Designing a minibinder against a jacalin-type lectin domain

The surface our binder covers is a stretch of beta strands and adjoining loops on a jacalin-type lectin domain-containing protein from asterids. It has a hydrophobic middle, with charged residues scattered around it. All structures here, and all gains, losses and ties in binding, are computed rather than measured.

The target sequence: METQKMLIKLGSIENTQGEVWDHQGKTEVAEIFISYGDHVINFVQFLYVENECLVLSERQGSTTIGKFFTLVKLNYPDEFLTSITGTCGLHAGRIVVKSITFGTNQGVRGPFGNKNAGVNIVGDTVFNFLMGKDRQCFGGFHGSTIKGVLESIGVYVKPTTTPRKT

The starting binder, a helical protein of 90 residues: MEERRRRRRRRISKKAFEKMIDYLEELIKEADLSDSDIEVLEEEVEELKEIAKGASNEEELLEAYQEFRKLIRKIVEIANRRKEEEEEEQ

The predicted pose of the binder on its target:
């Protein structure tokens, strides 16, 4: 299949200090495995659907389980991602992702990480990447990892392509 | 049940389960578990491998997937309990 549509990359950071990973084109998510602590996301790993088959991504982050670990099972195919929100900030001398919340057409999954995401955290920044209302707007995750934790996370967004019928 | 919904359900292959089993084995190694917990969990992983190997259709593989999720949850619960115990000792 030829990919001729432009994807909009949200959440890129300048001067990334860690290792970049990129799942461009992985548009269907069945489950998310996430390990996190009070100040960091230790790893994320995605169970994608490609050609109607489950595909487990590489683990992005630590080789060890942090303080918490959660399985985020989406009710695929009826449930799909519509947003990702969270916080980034300084921890142990590095900018890291501190919390993530996954928004879907069926609700909110999370927050994972700092429970006070986006509330009165000096020096932290909030990210809020809205992908759209349609199931086909999500174009895959990307991000970076540094010293065994998540440094950044973002998404690709497809412009809507559903033809209007009238 | 709508036919469209059934046709869009994810399929699970034995190769996908092999990668999921590898993930469980990585988690067990990296979770800082006691030797006795590791031994029990590794036996349960071997049982899951046999279930997946014996599966003859997608429904049986979907059942194995549910056992996979239960086992991950068990690994996580054991690991979290150990970390809570370590914090209380401080």
């Amino acid at each position: 299949m030829e990919t001729q549509k432009m994807l909009i990359k949200l959440g890129s950071i300048e001067n990334t200090q860690g290792e970049v990973w990129d799942h461009q084109g992985k548009t269907e998510v069945a489950e998310i495995f996430i390990s996190y602590g009070d100040h960091v996301i230790n790893f994320v790993q995605f169970l994608y659907v490609e050609n109607e088959c489950l595909v487990l991504s590489e683990r992005q982050g630590s080789t060890t389980i942090g303080k918490f670990f959660t399985l985020v099972k989406l009710n695929y195919p009826d449930e799909f991602l519509t947003s990702i929100t969270g916080t980034c900030g300084l921890h142990a001398g590095r900018i890291v992702v501190k919390s993530i919340t996954f928004g879907t057409n069926q609700g909110v999954r999370g927050p994972f990480g700092n429970k006070n995401a986006g509330v009165n955290i000096v020096g932290d920044t909030v990210f809020n990447f809205l992908m759209g209302k349609d199931r086909q707007c999500f174009g895959g995750f990307h991000g970076s990892t540094i010293k065994g934790v998540l440094e950044s996370i973002g998404v690709y967004v497809k412009p809507t392509t559903t033809p209007r019928k009238t | 049940m709508e036919e469209r919904r059934r046709r869009r359900r994810r399929r699970i292959s034995k190769k996908a389960f092999e990668k999921m089993i590898d993930y469980l084995e990585e988690l067990i190694k990296e979770a800082d578990l006691s030797d006795s917990d590791i031994e029990v969990l590794e036996e349960e992983v071997e049982e899951l491998k046999e279930i997946a190997k014996g599966a003859s259709n997608e429904e049986e593989l979907l059942e194995a997937y549910q056992e996979f999720r239960k086992l991950i949850r068990k690994i996580v619960e054991i690991a979290n309990r150990r970390k809570e115990e370590e914090e209380e000792e401080q």

Initially, the binder's arginine-rich first helix lies near target Pro77, and the following loop runs along target Glu52 and Leu54. Its second and fourth helices cover target Phe33, Phe69 and Leu71. Mutations are always in the binder, and each candidate is compared with the baseline, the best design so far.

We begin with E26I/K83H, which the model suggests lowers affinity. In the baseline, Glu26 on the second helix forms a salt bridge with target Arg59, and Lys83 on the fourth rests against target Gly66. The candidate cannot be placed reliably on the target. Isoleucine offers Arg59 no polar partner, a plausible cost, but histidine may contribute too. We keep the starting design.

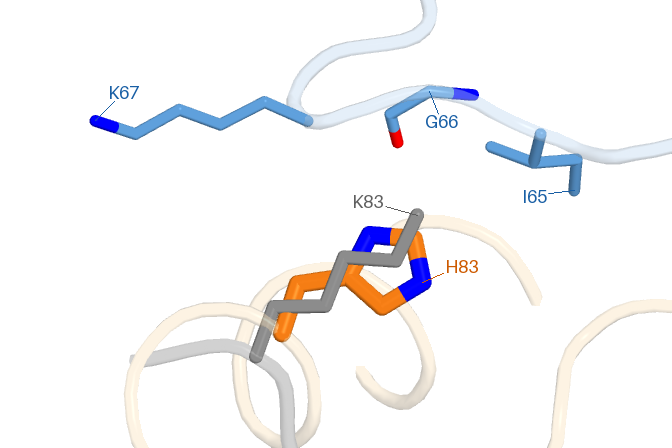
K83H overlaid on the earlier pose near target Ile65, Gly66 and Lys67, with the old side chain gray, the new one orange and target residues blue. Each close-up shows one of several predicted models, with close polar atoms joined by dashes; the text goes by what most predictions agree on, which may be fewer bonds.

With E2T/R8G/R11K, the predicted interaction is undermined. In the first helix, Glu2 has no lasting contact and Arg8 leans on target Pro77; in the loop, Arg11 pairs its backbone with target Glu52 and Leu54. Again no dependable pose emerges. Glycine removes a side chain and tends to loosen helices, though we cannot separate the three changes. None is retained.

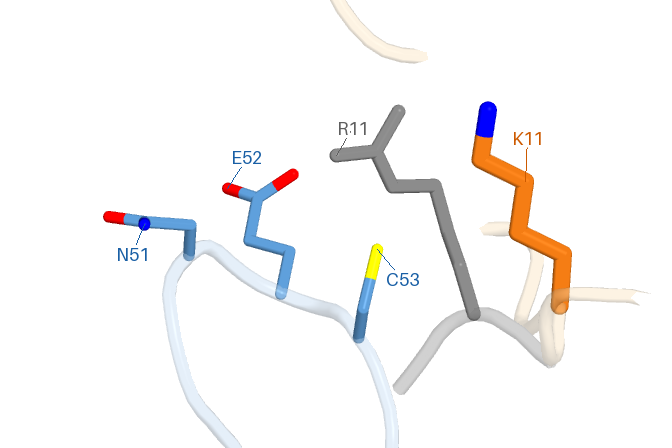
R11K overlaid on the earlier pose beside target Asn51, Glu52 and Cys53.

Next, R9N/R10L/F68R strengthens predicted binding. Asn9 reaches target Glu52, where Arg9 had no steady partner. Arg10 sat among target Val49, Leu54 and Tyr76, close to the like-charged Lys73; Leu10 keeps those hydrophobic neighbors without the repulsion. On the fourth helix, position 68 trades contact with target Phe33 for a salt bridge to target Glu31. Each change is chemically sensible, but the pose also shifts, so the credit is shared. This becomes the baseline.

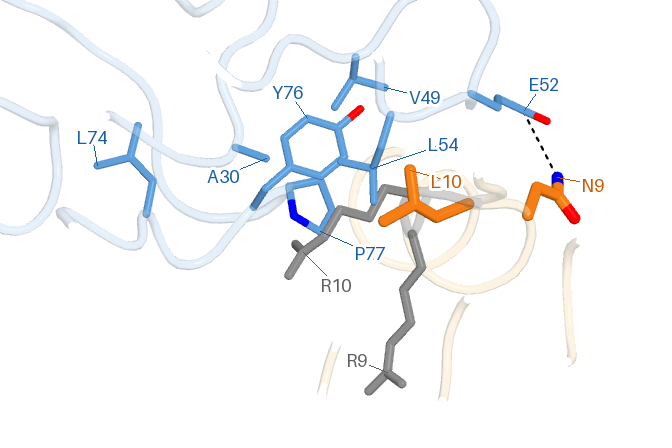
R10L and R9N with target residues including Val49, Glu52, Leu54 and Tyr76.

For the binder carrying R68E/K83R, computed association is on par with the baseline. Glu68 gives up the bridge to target Glu31. Arg83 keeps lysine's hydrogen bond to the backbone of target Lys67 and extends it to Gly66, while binder Glu87 finds target Lys115. Either the bridge at 68 is dispensable or these gains offset it. The baseline stays.

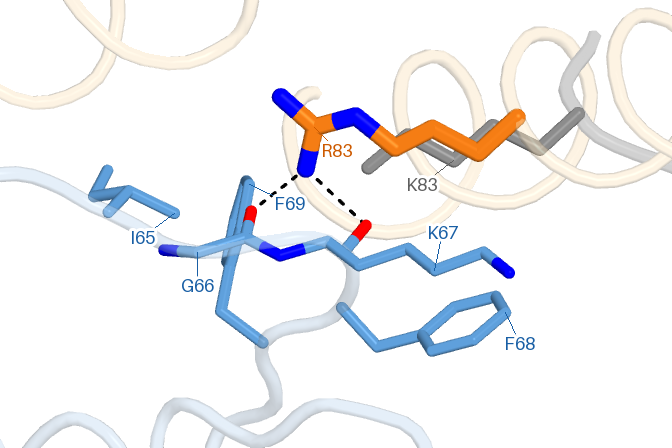
K83R beside the target segment from Ile65 to Phe69.

The model suggests that R11E leaves affinity far lower than before. Arg11 lies against target Cys53 and makes the loop's backbone hydrogen bonds; with glutamate, the binder has no reliable placement. Notice that a residue bonding through its backbone can still depend on its side chain. Repulsion from target Glu52 is a reasonable inference, although the earlier lysine candidate shows that keeping the charge is no guarantee. We keep Arg11.

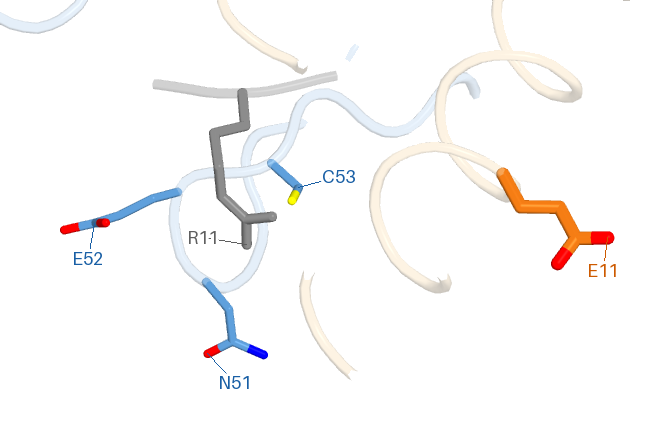
R11E overlaid on the earlier pose next to target Asn51, Glu52 and Cys53.

Under R5E/I12V, the modelled interaction weakens. Position 5, in the first helix, has no regular partner either way. Val12, in the loop, still meets target Leu54 as isoleucine did, and binder Arg11 even gains a bridge to target Glu52. The contacts do not explain the decline, though valine may cover Leu54 less fully. Both mutations are dropped.

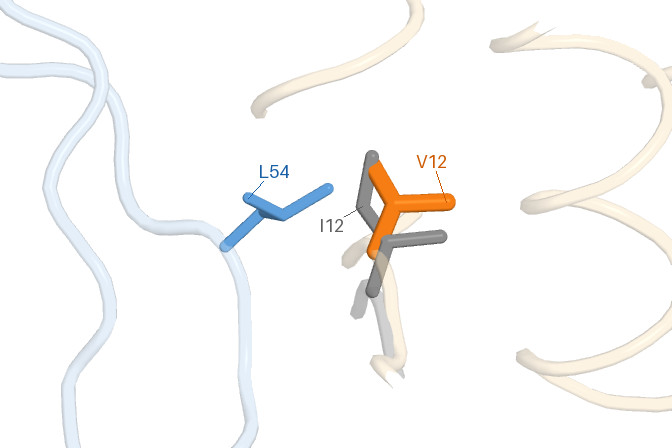
I12V against target Leu54.

E3D/Y23L is predicted to tighten binding. Glu3 touched target Pro77 and Asp78 and bridged to Arg135, whereas Asp3 holds no steady contact here. On the second helix, Tyr23 spread across target Phe33, Phe43, Arg59 and Phe69; Leu23 keeps only Phe33. Binder Glu30 gains contact with target Thr64. Perhaps a smaller side chain lets this helix settle better, but neither mutation is tested alone. Both enter the baseline.

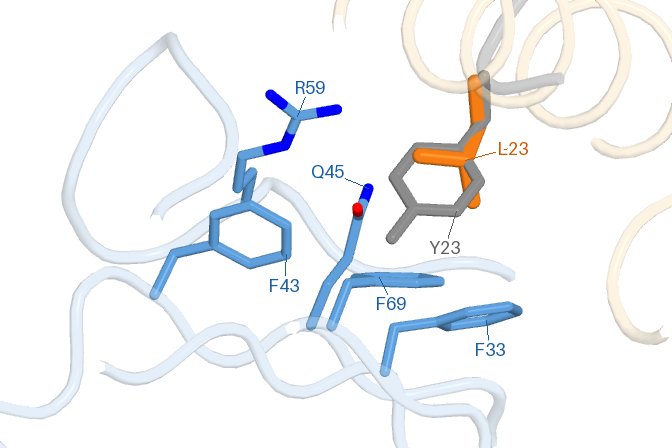
Y23L among target Phe33, Phe43, Gln45, Arg59 and Phe69.

The candidate R6P/N9Q/I72L is expected to bind about as well as the baseline. Pro6 loses arginine's bridge to target Glu28 and its contact with Pro77. Gln9, like asparagine, only grazes target Glu52. On the fourth helix, Leu72 reaches target Phe33 and Phe69 as well as the Leu71 that isoleucine touched. Gains and losses may cancel, and we carry nothing forward.

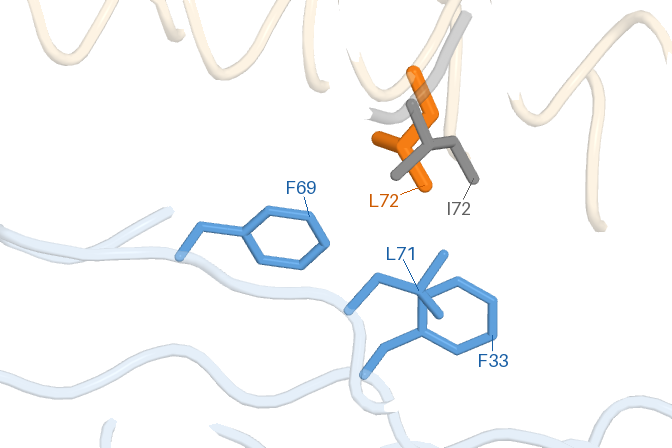
I72L facing target Phe33, Phe69 and Leu71.

The model suggests that E26Q/I72V raises affinity. By now Glu26 only brushes the target, whereas Gln26 hydrogen-bonds to target Arg59 and the backbone of Thr63 and lies against Ile65. An amide can donate as well as accept hydrogen bonds, which may suit this spot better than carboxylate or isoleucine. Val72 preserves contact with target Leu71, and binder Glu30 gains a bond to the backbone of target Ile65. We adopt the pair.

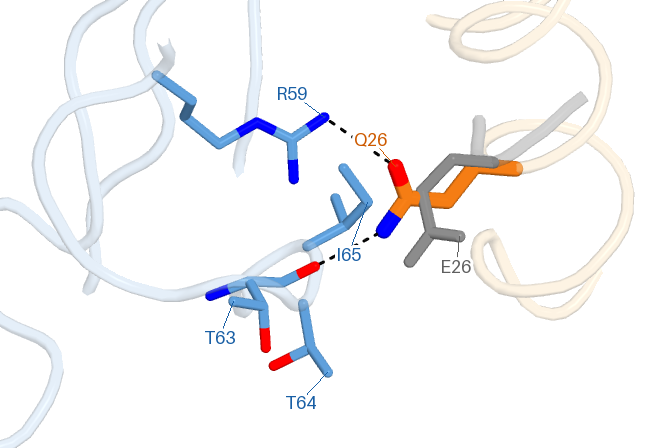
E26Q beside target Arg59, Thr63, Thr64 and Ile65.

With E88R, the computed interaction is greatly reinforced. Neither residue at this position, near the end of the fourth helix, holds a contact with the target. Elsewhere, binder Arg69 gains target Leu71 and Val72 gains target Phe33, while the first helix loses some contact with target Pro77. The effect may be indirect, and the contacts do not account for its size. Arg88 joins the baseline.

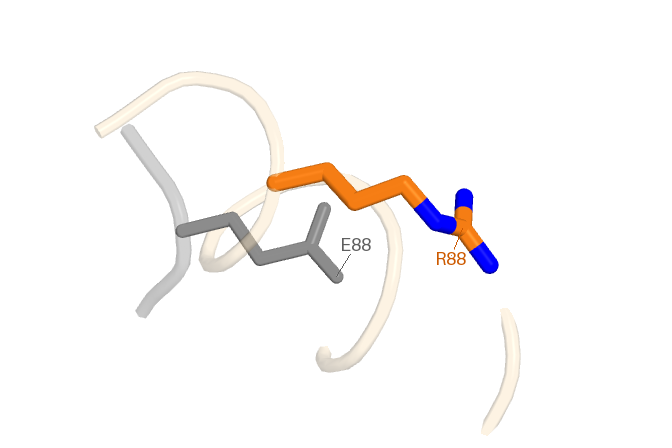
E88R, with no target residue close enough to be drawn.

R7E/Q26E/Y65A sharply weakens predicted binding. In the baseline, Arg7 on the first helix rests on target Pro77 and bridges to Asp78. Gln26 makes the bonds just described, and Tyr65 on the fourth helix bonds to target Glu31 while covering Leu47 and Leu54. Reversing a charge, removing an amide and deleting a ring together leave no trustworthy pose, and any of them could be responsible. The baseline is unchanged.

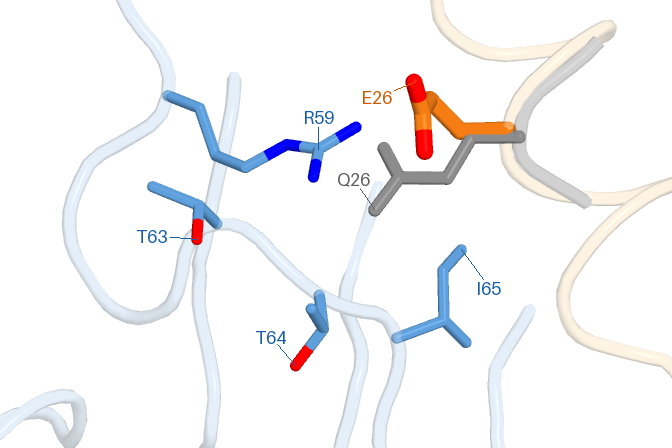
Q26E near target Arg59, Thr63, Thr64 and Ile65.

For the binder carrying A79Q, the model disfavors association relative to the baseline. Ala79, on the fourth helix, sits against target Phe69; glutamine loses that contact and merely skims target Gly66 and Lys67. Far away, binder Leu10 also slips from target Tyr76. A long polar side chain seems to offer no advantage here, so alanine stays.

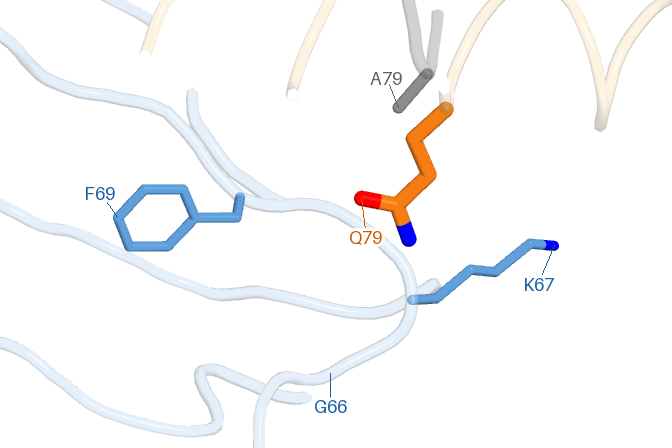
A79Q near target Gly66, Lys67 and Phe69.

The model puts affinity far lower with R7E/I12V. The baseline ties Arg7 to target Pro77 and Asp78, and Ile12 to target Leu54, but the candidate finds no convincing placement. Glutamate would face the like-charged Asp78, and valine offers less hydrophobic surface. Both have appeared in unfavorable candidates before, never alone, so both remain suspects. We discard them.

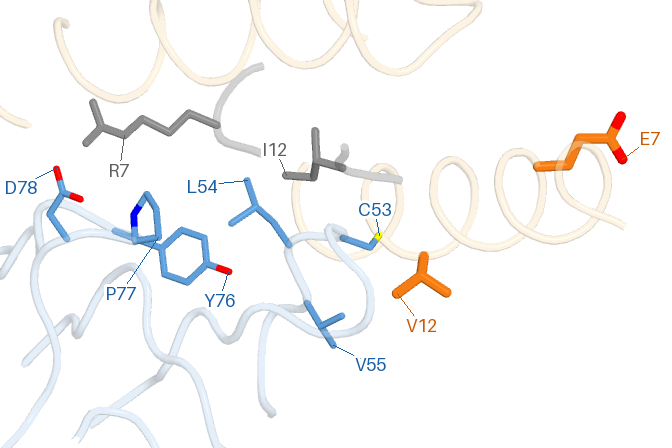
I12V and R7E overlaid on the earlier pose, with target residues including Leu54, Pro77 and Asp78.

Under M20L/E67K/A79Q, the predicted interaction is essentially undisturbed. On the second helix, Leu20 settles against target Phe33, Leu47 and Leu56, where methionine made only glancing contacts. Position 67 stays clear of the target, and Gln79 again gives up target Phe69. Since A79Q alone was unfavorable on this baseline, its companions appear to compensate, plausibly through Leu20. The baseline still stands.

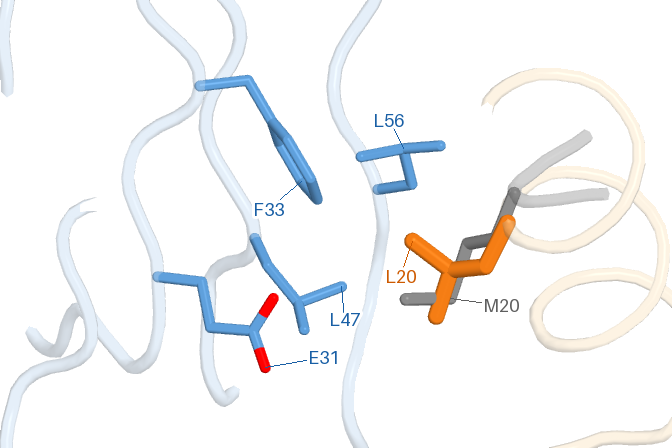
M20L with target Glu31, Phe33, Leu47 and Leu56.

L27Y/R69K/I75D improves computed binding. On the second helix, Tyr27 keeps leucine's contacts with target Ile65 and Phe69 but not Phe33. On the fourth, Lys69 retains the bridge to target Glu31 while withdrawing from Leu71 and the like-charged Lys73, and Asp75 gives up isoleucine's contact with target Phe69. Less repulsion may help, though these contacts explain the gain only partly. All three go into the baseline.

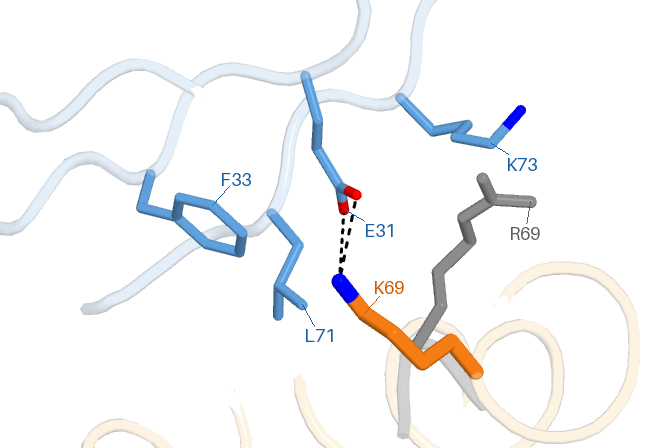
R69K near target Glu31, Phe33, Leu71 and Lys73.

For M1L/K69R/A79Q, association is predicted to be less favorable. The binder's first residue remains free of the target. Arg69 does not keep lysine's bridge to target Glu31, and binder Arg73 loses its own, although Arg68 gains one. Ala79 has no steady contact in this baseline, whereas Gln79 bonds to the backbone of target Phe69 and touches Thr70. A new hydrogen bond evidently need not mean a better design. We retain none of these.

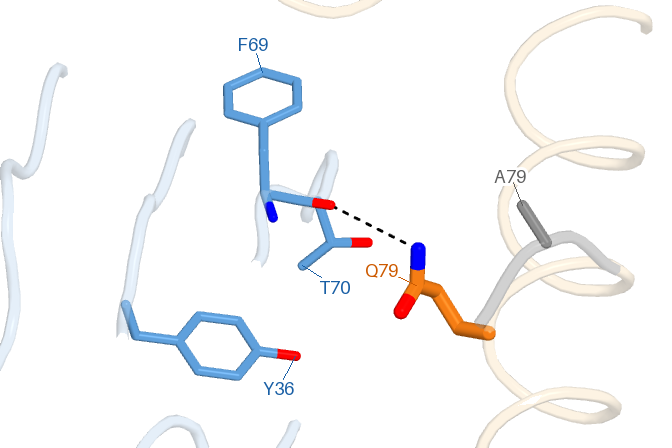
A79Q near target Tyr36, Phe69 and Thr70, with the old binder overlaid on the new pose.

The model suggests that R7E/K83Q reduces affinity. Glu7 loses arginine's hold on target Pro77 and Asp78. Gln83 touches target Lys67 but lacks lysine's bond to that backbone and its contact with target Phe68. The pose shifts, and binder Asp3 and Arg6 lose partners too, consistent with a loosened first helix, though either mutation may contribute. The baseline is kept.

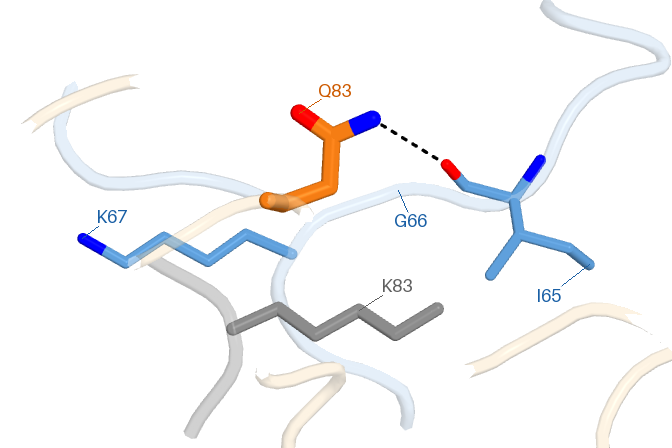
K83Q near target Ile65, Gly66 and Lys67, with the old binder overlaid on the new pose.

The best design overall is the L27Y/R69K/I75D candidate, which also inherits R9N/R10L/F68R, E3D/Y23L, E26Q/I72V and E88R. It is predicted to bind far better than the starting design, with a confidently modelled interface.

Its sequence: MEDRRRRRNLRISKKAFEKMIDLLEQYIKEADLSDSDIEVLEEEVEELKEIAKGASNEEELLEAYQERKKLVRKDVEIANRRKEEEEREQ

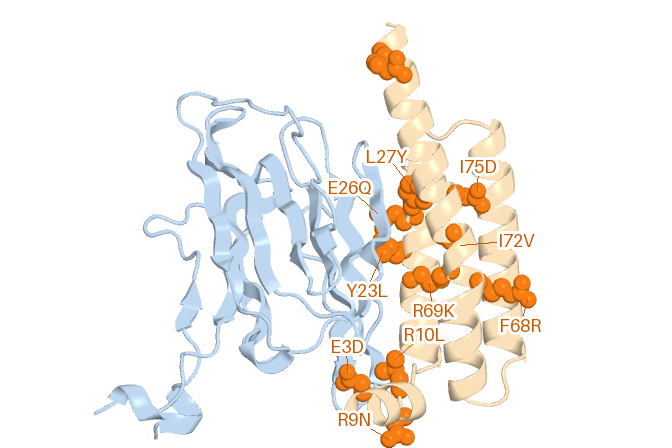
The whole final complex, with the target pale blue, the binder pale orange and side chains that differ from the start as orange spheres.

What, then, does this target want? The predictions favor hydrophobic cover for its middle: binder Leu10 and Ile12 around target Leu54, and Met20, Leu23, Tyr27 and Val76 across the patch containing target Phe33, Leu47, Phe69 and Leu71. Bigger is not automatically better, since favored candidates shrink positions 23 and 72.

Around that patch, they favor matched polar groups. Binder Arg7 faces target Asp78, Arg11 pairs its backbone with target Glu52 and Leu54, and Gln26 bonds to target Arg59 and Thr63. Binder Tyr65, Lys69 and Arg73 converge on target Glu31, and a long basic residue at 83 reaches the backbone of target Lys67. Arg88 is strongly favored without a clear contact explanation.

The predictions argue most directly against glutamate at binder position 11, and glutamine at 79 never appears in an improved candidate. Glutamate at 7, valine at 12 and loss of the Tyr65 ring also look worth avoiding, with the caution that each is seen only alongside other mutations.